# Antibody mutations at the surface of a cold-shock protein

The target is a small cold-shock protein from Actinomycetota. Its site is a patch of β-strands and adjoining loops, where exposed hydrophobic side chains lie among charged ones. The binder is an antibody Fv, numbered sequentially along each chain.

Target: MQATVFSHAPDSPTVVVTDDGLRLQAQPHVFAASGLRFVRPGQRVSITVEDGVVTRLWIVGIGDGETIG

Starting design: VH: EVQLVESGPALVKPTQTLTLTCSFSGFSLSTSIYQVSWIRQPPGKALEWLALIEQIGSKTYITYSSSLKTRLTISKDTSKSQVVLTMTNMDPVDTATYYCARARYDTRTYSVSFDLWGRGTLVTVSS VL: QPVLTQPPSASGTPGQRVTISCSGSSSNTGIKSVSWYQQVPGTAPKLLIYGNNKRPSGVPDRFSGSKSATSASLAISGLQSEDEADYYCAAQESPYRQDQVFGGGTKLTVL

Here is the predicted structure of the unmutated complex.
């Protein structure tokens, strides 16, 4: 599903808001697994959610095999 | 100066639609730090939260009270620093002081608090 | 649809410590924080405590908050006549949505 980054900081959960208004968290290890260096508030992301927790986070075309600089 | 000011009619007849405007200054919704909320209080009764609106990036996010969501519409004009609440099918039980308030989501506690309130506007619903 | 329950009234004399409770549903409030608001009659509410125990700038340190799994408390030490007001707790109704619920309010009388 799609979401928007609300907040992101090193070693803290990344808070995202789904299009239907749920605020969910991606723990630091989930963000690290994305291969992204950082995201900013307002960034659109794709997520998977299990039991109210973000289990995967990516940006289409970046996490699918592209080299991140 | 940071403030919020409510404006709208003091008297509304039953079945009419109420439109309230919150004009604020000293902060912007475009920063994604703050939100604006409406809260009401019937005379001598408890506070009741109605709606919240925010901007995150270029997207607008809205949350309504589950019990009143079919009667409420909230919108914003970020460039004018205004938020508008519309409430349909007004009834005498909706007589209350209506407040707009600044809200902030605290990322450490993952919760909202209302750190600045307007003075409120009394809306009386009577025949 | 959680309900936040507060005692309808509380009282104390100047200089005493008064505690106001706020009780919610038993199991789900342990991950959400409580905020507290003071409302002097005829005025708008004012934020006293956020995040269970944090004071915004300008709120005296004689106001303090605490939370357990299912309840929260506002404590007022060194009670003063200007503390006579209504006090409301608030919390999110859901762990994931920003729906707010207020307690029923507590009228504090300073004797």
């Amino acid at each position: 599903m799609q979401a928007t980054v609300f907040s992101h900081a090193p070693d803290s959960p990344t808070v995202v808001v789904t299009d239907d208004g749920l605020r969910l968290q991606a723990q630091p290890h989930v963000f690290a697994a994305s291969g992204l260096r950082f995201v900013r508030p307002g960034q659109r992301v794709s997520i998977t959610v299990e039991d109210g927790v973000v289990t995967r986070l990516w940006i289409v075309g970046i996490g699918d095999g592209e080299t991140i600089g | 100066e940071v403030q919020l000011v409510e404006s709208g009619p003091a008297l509304v007849k039953p079945t009419q639609t109420l439109t309230l405007t919150c004009s604020f200054s000293g902060f912007s919704l475009s920063t994604s730090i703050y939100q604006v909320s409406w809260i009401r209080q019937p005379p001598g009764k408890a506070l009741e939260w109605l709606a919240l609106i925010e901007q995150i990036g270029s997207k607008t996010y809205i949350t309504y009270s589950s019990s009143l969501k079919t009667r409420l519409t909230i919108s914003k004009d970020t460039s004018k620093s205004q938020v508008v609440l519309t409430m349909t099918n007004m009834d005498p039980v909706d007589t209350a002081t209506y407040y707009c308030a600044r809200a902030r989501y605290d990322t450490r506690t993952y919760s909202v608090s209302f750190d600045l309130w307007g003075r409120g506007t009394l809306v009386t619903v009577s025949s | 649809q959680p309900v936040l329950t507060q005692p309808p009234s509380a009282s104390g004399t100047p200089g005493q410590r008064v505690t106001i409770s706020c009780s919610g549903s038993s199991s789900n409030t342990g991950i959400k924080s409580v905020s507290w608001y003071q409302q002097v009659p005829g005025t708008a509410p004012k934020l006293l405590i956020y995040g269970n125990n944090k004071r915004p700038s300008g709120v005296p340190d004689r106001f303090s908050g605490s939370k357990s799994a299912t309840s929260a408390s506002l404590a007022i030490s060194g009670l003063q006549s200007e503390d006579e007001a209504d006090y409301y707790c608030a919390a999110q109704e859901s762990p994931y949505r920003q729906d707010q619920v207020f307690g029923g309010g507590t009228k504090l009388t300073v004797l």

All the structures and outcomes here are computed, and none has been measured.

At the start, CDR-H2 meets the target's Thr4, Phe6, Val17, Arg23 and Arg44, while CDR-H3 reaches Phe6, Val15, Arg23 and Gln25. CDR-L3 lies along Asp20 and Leu22 to Leu24, and also touches Gly52. Binder residues are marked VH or VL, and unmarked ones belong to the target. Each variant is built on, and compared with, the best design so far.

## Variant 1

With asparagine in place of VH Thr107, the design ranks better. Threonine rests against Phe6, whereas the amide hydrogen-bonds to Ser7. Other binder residues still cover Phe6, so the polar contact is probably the more useful one. The mutation is carried forward.

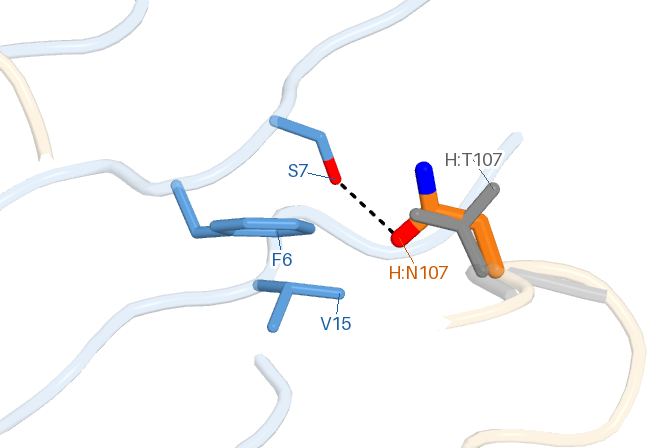
Asparagine in place of VH Thr107 near Phe6, Ser7 and Val15, with the old side chain gray, the new one orange and target residues blue. The close-ups each come from a single predicted structure, whose polar contacts are dashed; the description keeps to bonds found in a majority of the models.

## Variant 2

Phenylalanine in place of VL Arg97 makes predicted affinity fall sharply. Arginine forms a salt bridge with Asp20, hydrogen-bonds to its backbone and leans on Leu22. The variant cannot be placed with confidence, but a phenyl ring could supply neither polar interaction.

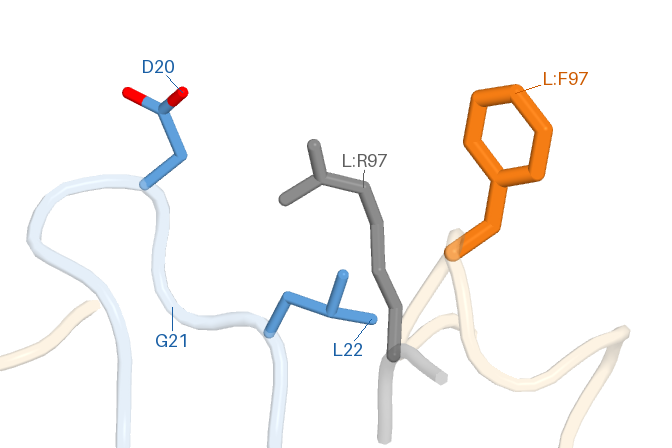
Phenylalanine in place of VL Arg97, beside Asp20, Gly21 and Leu22.

## Variant 3

Serine in place of VH Asn107, together with valine in place of VL Tyr96, ranks far worse. No reliable complex emerges. The tyrosine covers Leu22, Leu24 and Gly52, pairs main chain to main chain with Arg23, and now hydrogen-bonds to the Asp51 backbone. Valine is probably too short to span this patch, though serine may also miss Ser7.

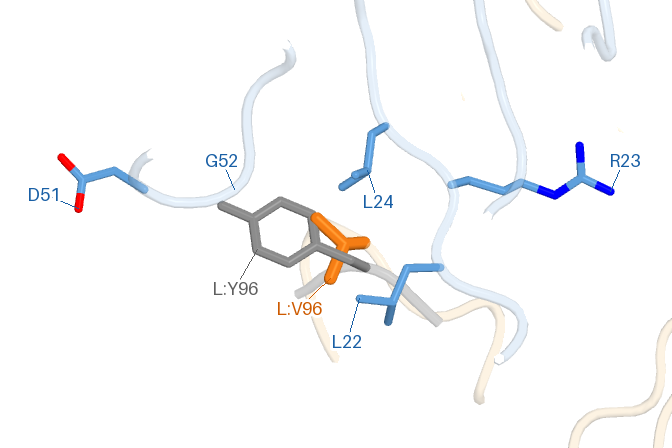
Valine in place of VL Tyr96, with Leu22, Arg23, Leu24, Asp51 and Gly52.

## Variant 4

A variant with glutamine in place of VH Gly57 and histidine in place of VH Tyr105 badly underperforms in silico. The glycine only grazes Gly42, while the tyrosine lies against Phe6 and Arg23. A new side chain might crowd CDR-H2, or the smaller ring might cover too little. Without a dependable pose or single mutants, the cause stays open.

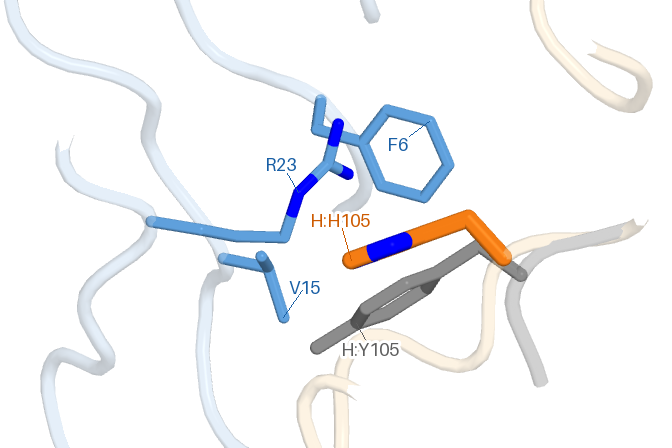
Histidine in place of VH Tyr105, overlaid on the earlier design's pose near Phe6, Val15 and Arg23.

## Variant 5

Asparagine in place of VL Tyr96 is predicted to diminish binding. The main-chain bond to Arg23 and the Leu24 contact survive, but those with Leu22, Gly52 and Asp51 go. The large ring apparently contributes something that backbone pairing alone cannot.

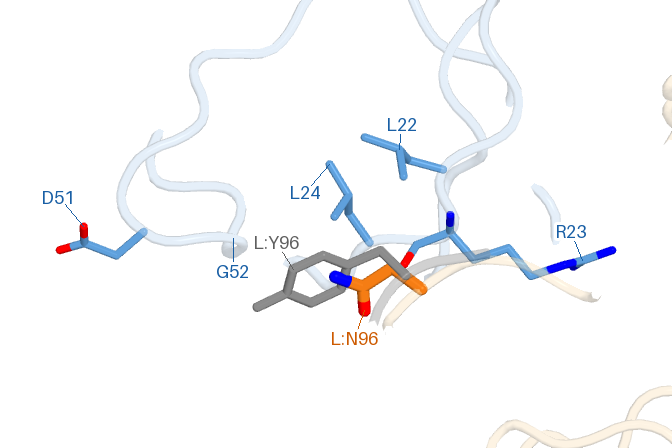
Asparagine in place of VL Tyr96, among Leu22, Arg23, Leu24, Asp51 and Gly52.

## Variant 6

With glycine in place of VH Asn107 and valine in place of VL Tyr96, predicted affinity falls steeply. The binding mode is uncertain. Glycine has no side chain to offer Ser7, and valine lacks the ring that covers the leucines. Valine is shared with variant 3, but is never tested alone.

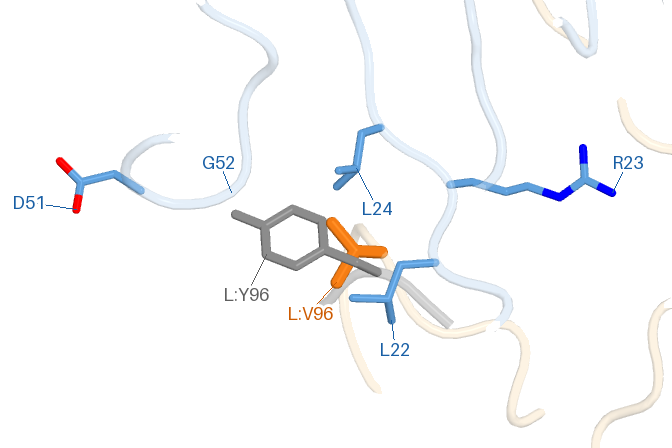
Valine in place of VL Tyr96, shown against Leu22, Arg23, Leu24, Asp51 and Gly52.

## Variant 7

Phenylalanine in place of VH Glu54 ranks worse. It trades a salt bridge with Arg23 for packing against Phe6 and Val17. Elsewhere, VH Ser32 gains Phe6, VH Ile56 gains Pro41, and VH Lys59 leaves Arg44 for a salt bridge with Asp19. VH Asn107 loses Ser7 and VL Tyr96 loses Leu22. The new contacts seem not to repay the lost ones.

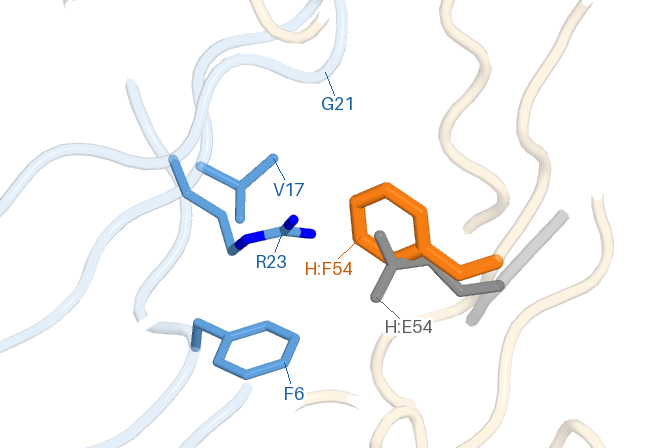
Phenylalanine in place of VH Glu54, near Phe6, Val17, Gly21 and Arg23.

## Variant 8

Glutamine in place of VH Lys59 heavily underperforms in silico. Lysine lies against Arg44, so removing its charge might be expected to relieve repulsion, yet the model finds no convincing pose. The lysine's length, or its attraction to nearby Asp19, may matter more.

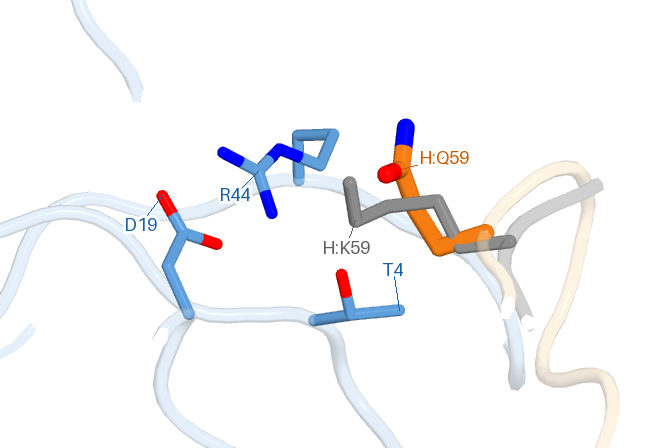
Glutamine in place of VH Lys59, with Thr4, Asp19 and Arg44.

## Variant 9

Tryptophan in place of VH Ile56 is predicted to diminish binding greatly. Isoleucine nestles against Thr4, Phe6 and Val17. The indole is plausibly too bulky for that space, although no trustworthy structure confirms a clash.

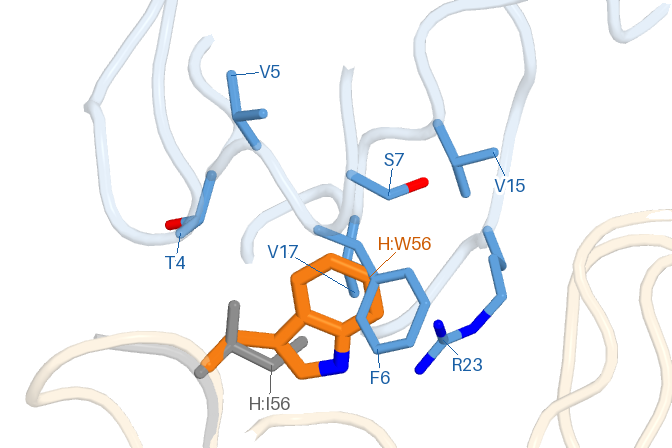
Tryptophan in place of VH Ile56, overlaid on the earlier design's pose near Thr4, Phe6, Val17 and Arg23.

## Variant 10

The design ranks far worse with tryptophan in place of VH Tyr105 and asparagine in place of VL Arg97. Its placement is unresolved. The larger ring may fit poorly against Phe6 and Arg23, and a neutral amide cannot form the salt bridge with Asp20. Either could be responsible.

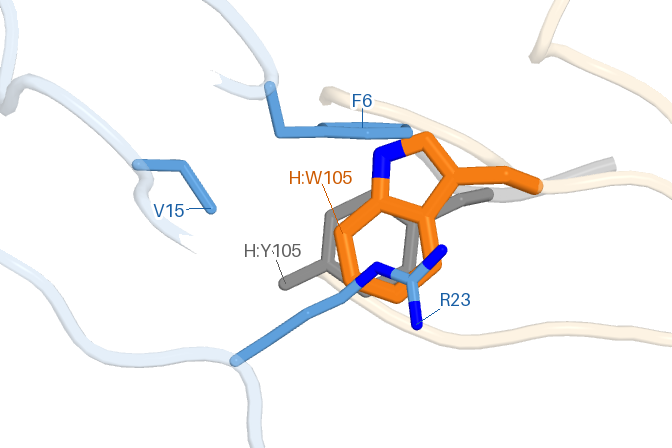
Tryptophan in place of VH Tyr105, beside Phe6, Val15 and Arg23.

## Variant 11

Predicted affinity falls a long way with histidine in place of VH Lys59. Histidine still touches Arg44 and removes the like-charge pairing, so the contacts do not explain the drop. Like glutamine, it is shorter than lysine and largely neutral, which hints that length or positive charge is useful here.

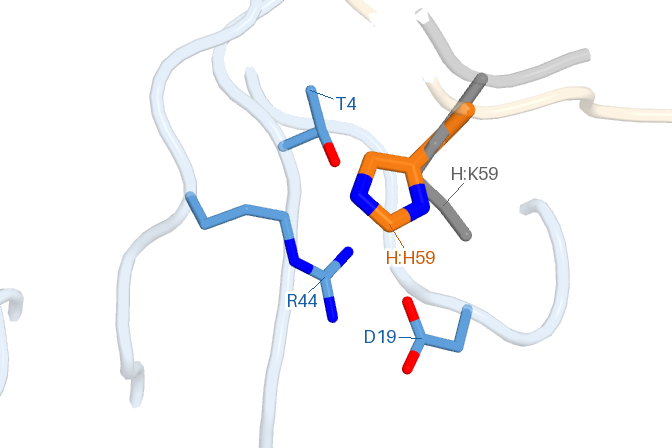
Histidine in place of VH Lys59, near Thr4, Asp19 and Arg44.

## Variant 12

Isoleucine in place of VL Arg97 ranks far worse. It could in principle pack against Leu22, but has nothing to offer Asp20, and no credible pose results. Together with the phenylalanine variant, this suggests that hydrophobic contact cannot replace arginine's polar end.

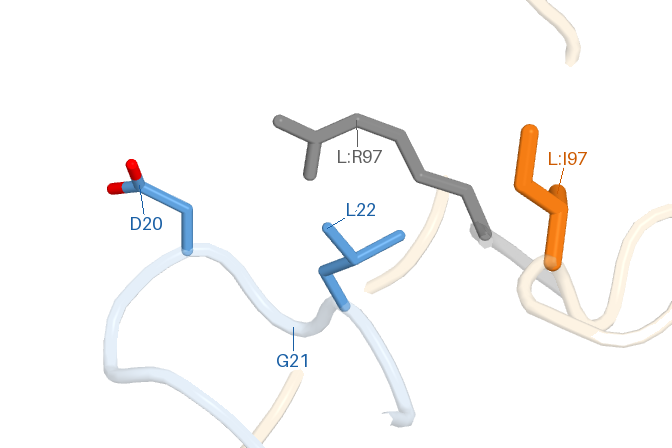
Isoleucine in place of VL Arg97, with Asp20, Gly21 and Leu22.

## Variant 13

With methionine in place of VL Tyr96, the design underperforms in silico by a wide margin. Methionine keeps Leu24, Gly52 and the main-chain bond to Arg23, but loses Leu22 and Asp51. A flexible chain seems a poor substitute for the phenol ring. The contacts do not show why it fares worse than asparagine, which keeps less.

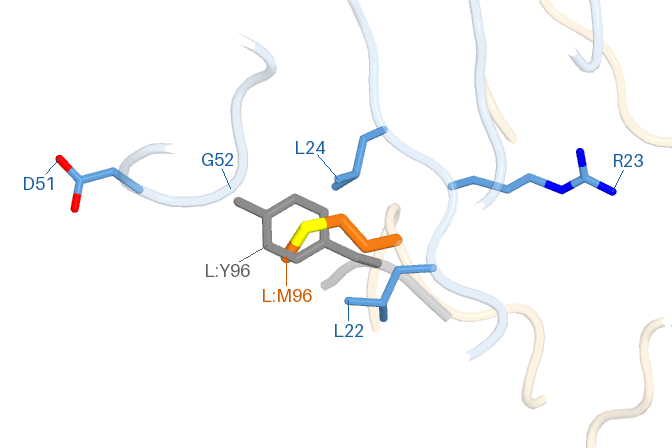
Methionine in place of VL Tyr96, near Leu22, Arg23, Leu24, Asp51 and Gly52.

## Variant 14

Aspartate in place of VH Tyr61, combined with phenylalanine in place of VH Asn107, is predicted to diminish binding severely. The tyrosine hydrogen-bonds to Thr4 and covers Val17, a dual role ill suited to a short carboxylate. Phenylalanine cannot keep the side-chain bond to Ser7. The complex is too uncertain to apportion the loss.

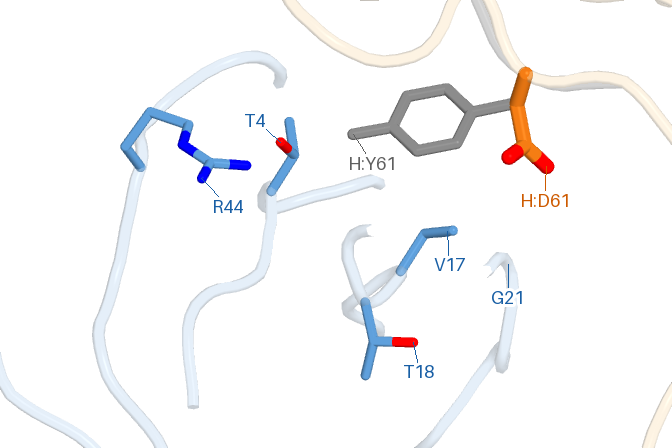
Aspartate in place of VH Tyr61, overlaid on the earlier design's pose near Thr4, Val17 and Arg44.

## Variant 15

Arginine in place of VH Lys59, together with threonine in place of VH Arg104, is predicted to boost binding. Like lysine, the arginine lies against Arg44 despite their shared charge, and guanidinium groups can stack. Neither residue at VH 104 makes a lasting target contact, so any effect there is probably indirect. The contacts do not explain the gain, and neither mutation can be credited alone. Both are carried forward.

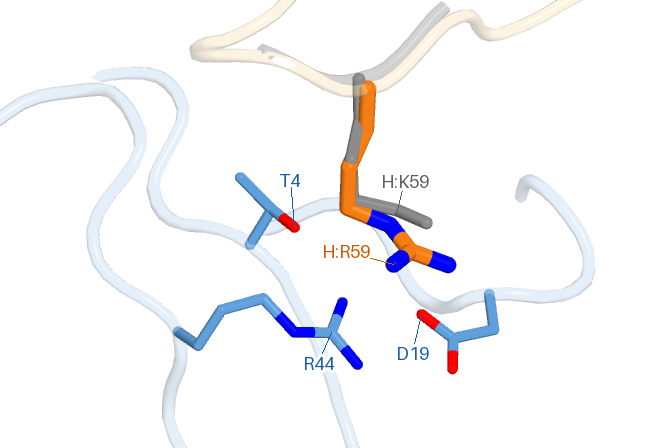
Arginine in place of VH Lys59, beside Thr4, Asp19 and Arg44.

## Variant 16

With aspartate in place of VH Val112 and histidine in place of VL Tyr96, predicted affinity falls. Valine has no stable target contact, whereas aspartate forms a salt bridge with Arg23. Histidine keeps Leu24 and the main-chain pairing and adds a bond to the Arg23 backbone, but loses Leu22 and Gly52.

VH Tyr110 picks up Pro13, while hydrogen bonds disappear from VH Asn107 to Ser7, VL Arg97 to Asp20 and VL Gln98 to Arg23. These scattered losses seem to outweigh the gains.

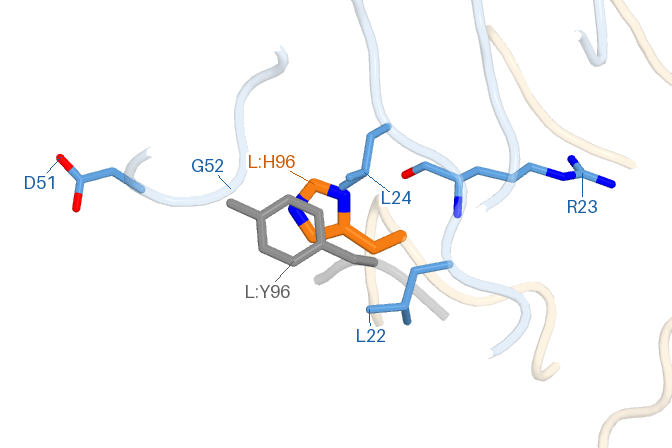
Histidine in place of VL Tyr96, with Leu22, Arg23, Leu24, Asp51 and Gly52.

## Variant 17

Phenylalanine in place of both VH Glu54 and VH Tyr110 ranks worse. The ring at VH 54 touches Phe6, Val17 and Arg23, but the salt bridge is gone. The ring at VH 110 keeps Val15 and Gln25 and adds Pro13. VH Gln35 gains a bond to Arg23, while VL Tyr96 meets Asp51 and lets go of Leu22, Arg23 and Leu24. Variant 7 makes the lost glutamate the likelier cause.

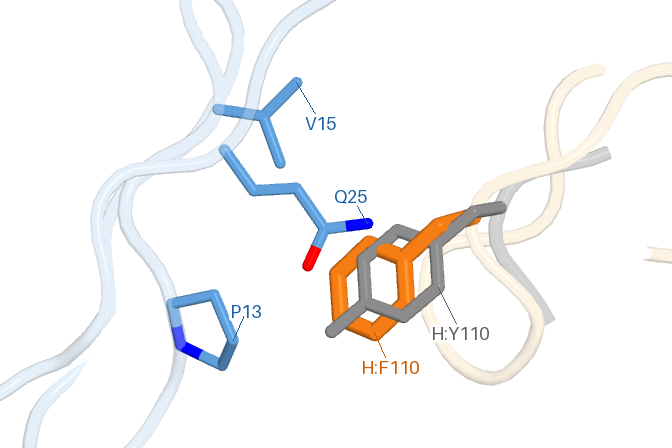
Phenylalanine in place of VH Tyr110, near Pro13, Val15 and Gln25.

## The final design

The overall best is variant 15, with arginine in place of VH Lys59, threonine in place of VH Arg104 and asparagine in place of VH Thr107. It ranks far better than the start, and its predicted interface is moderately confident.

Final design: VH: EVQLVESGPALVKPTQTLTLTCSFSGFSLSTSIYQVSWIRQPPGKALEWLALIEQIGSRTYITYSSSLKTRLTISKDTSKSQVVLTMTNMDPVDTATYYCARATYDNRTYSVSFDLWGRGTLVTVSS VL: QPVLTQPPSASGTPGQRVTISCSGSSSNTGIKSVSWYQQVPGTAPKLLIYGNNKRPSGVPDRFSGSKSATSASLAISGLQSEDEADYYCAAQESPYRQDQVFGGGTKLTVL

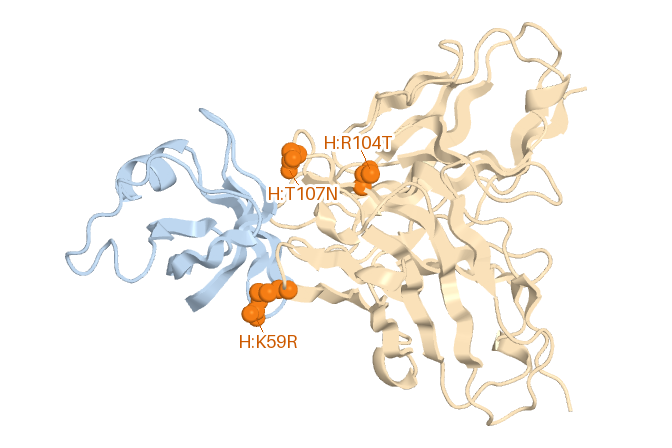
The final complex, with the target pale blue, the binder pale orange and side chains that differ from the start as orange spheres.

## What this target wants

The predictions favor compact hydrophobic packing bordered by polar contacts. On the patch around Thr4, Phe6 and Val17, they prefer isoleucine to tryptophan at VH 56. Tyrosines at VH 61, 105 and 110 complete the cover, though they are changed only alongside other mutations. At the edge, asparagine at VH 107 supplies a hydrogen bond to Ser7.

Arg23 is a hub, meeting glutamate at VH 54, VH Tyr105, VL Gln98 and the backbone of VL 96. Tyrosine is the favored side chain at VL 96, spanning Leu22, Leu24 and Gly52. Arginine is favored at VL 97, where the final model keeps its bond to the Asp20 backbone and its Leu22 contact, though not the salt bridge. VH 59 appears to need a long, positive side chain, even beside Arg44.

The predictions argue against neutralizing VH 59, putting hydrophobic residues at VH 54 or VL 97, and replacing the tyrosine at VL 96. They also suggest caution with any new contact that comes at the cost of existing ones elsewhere.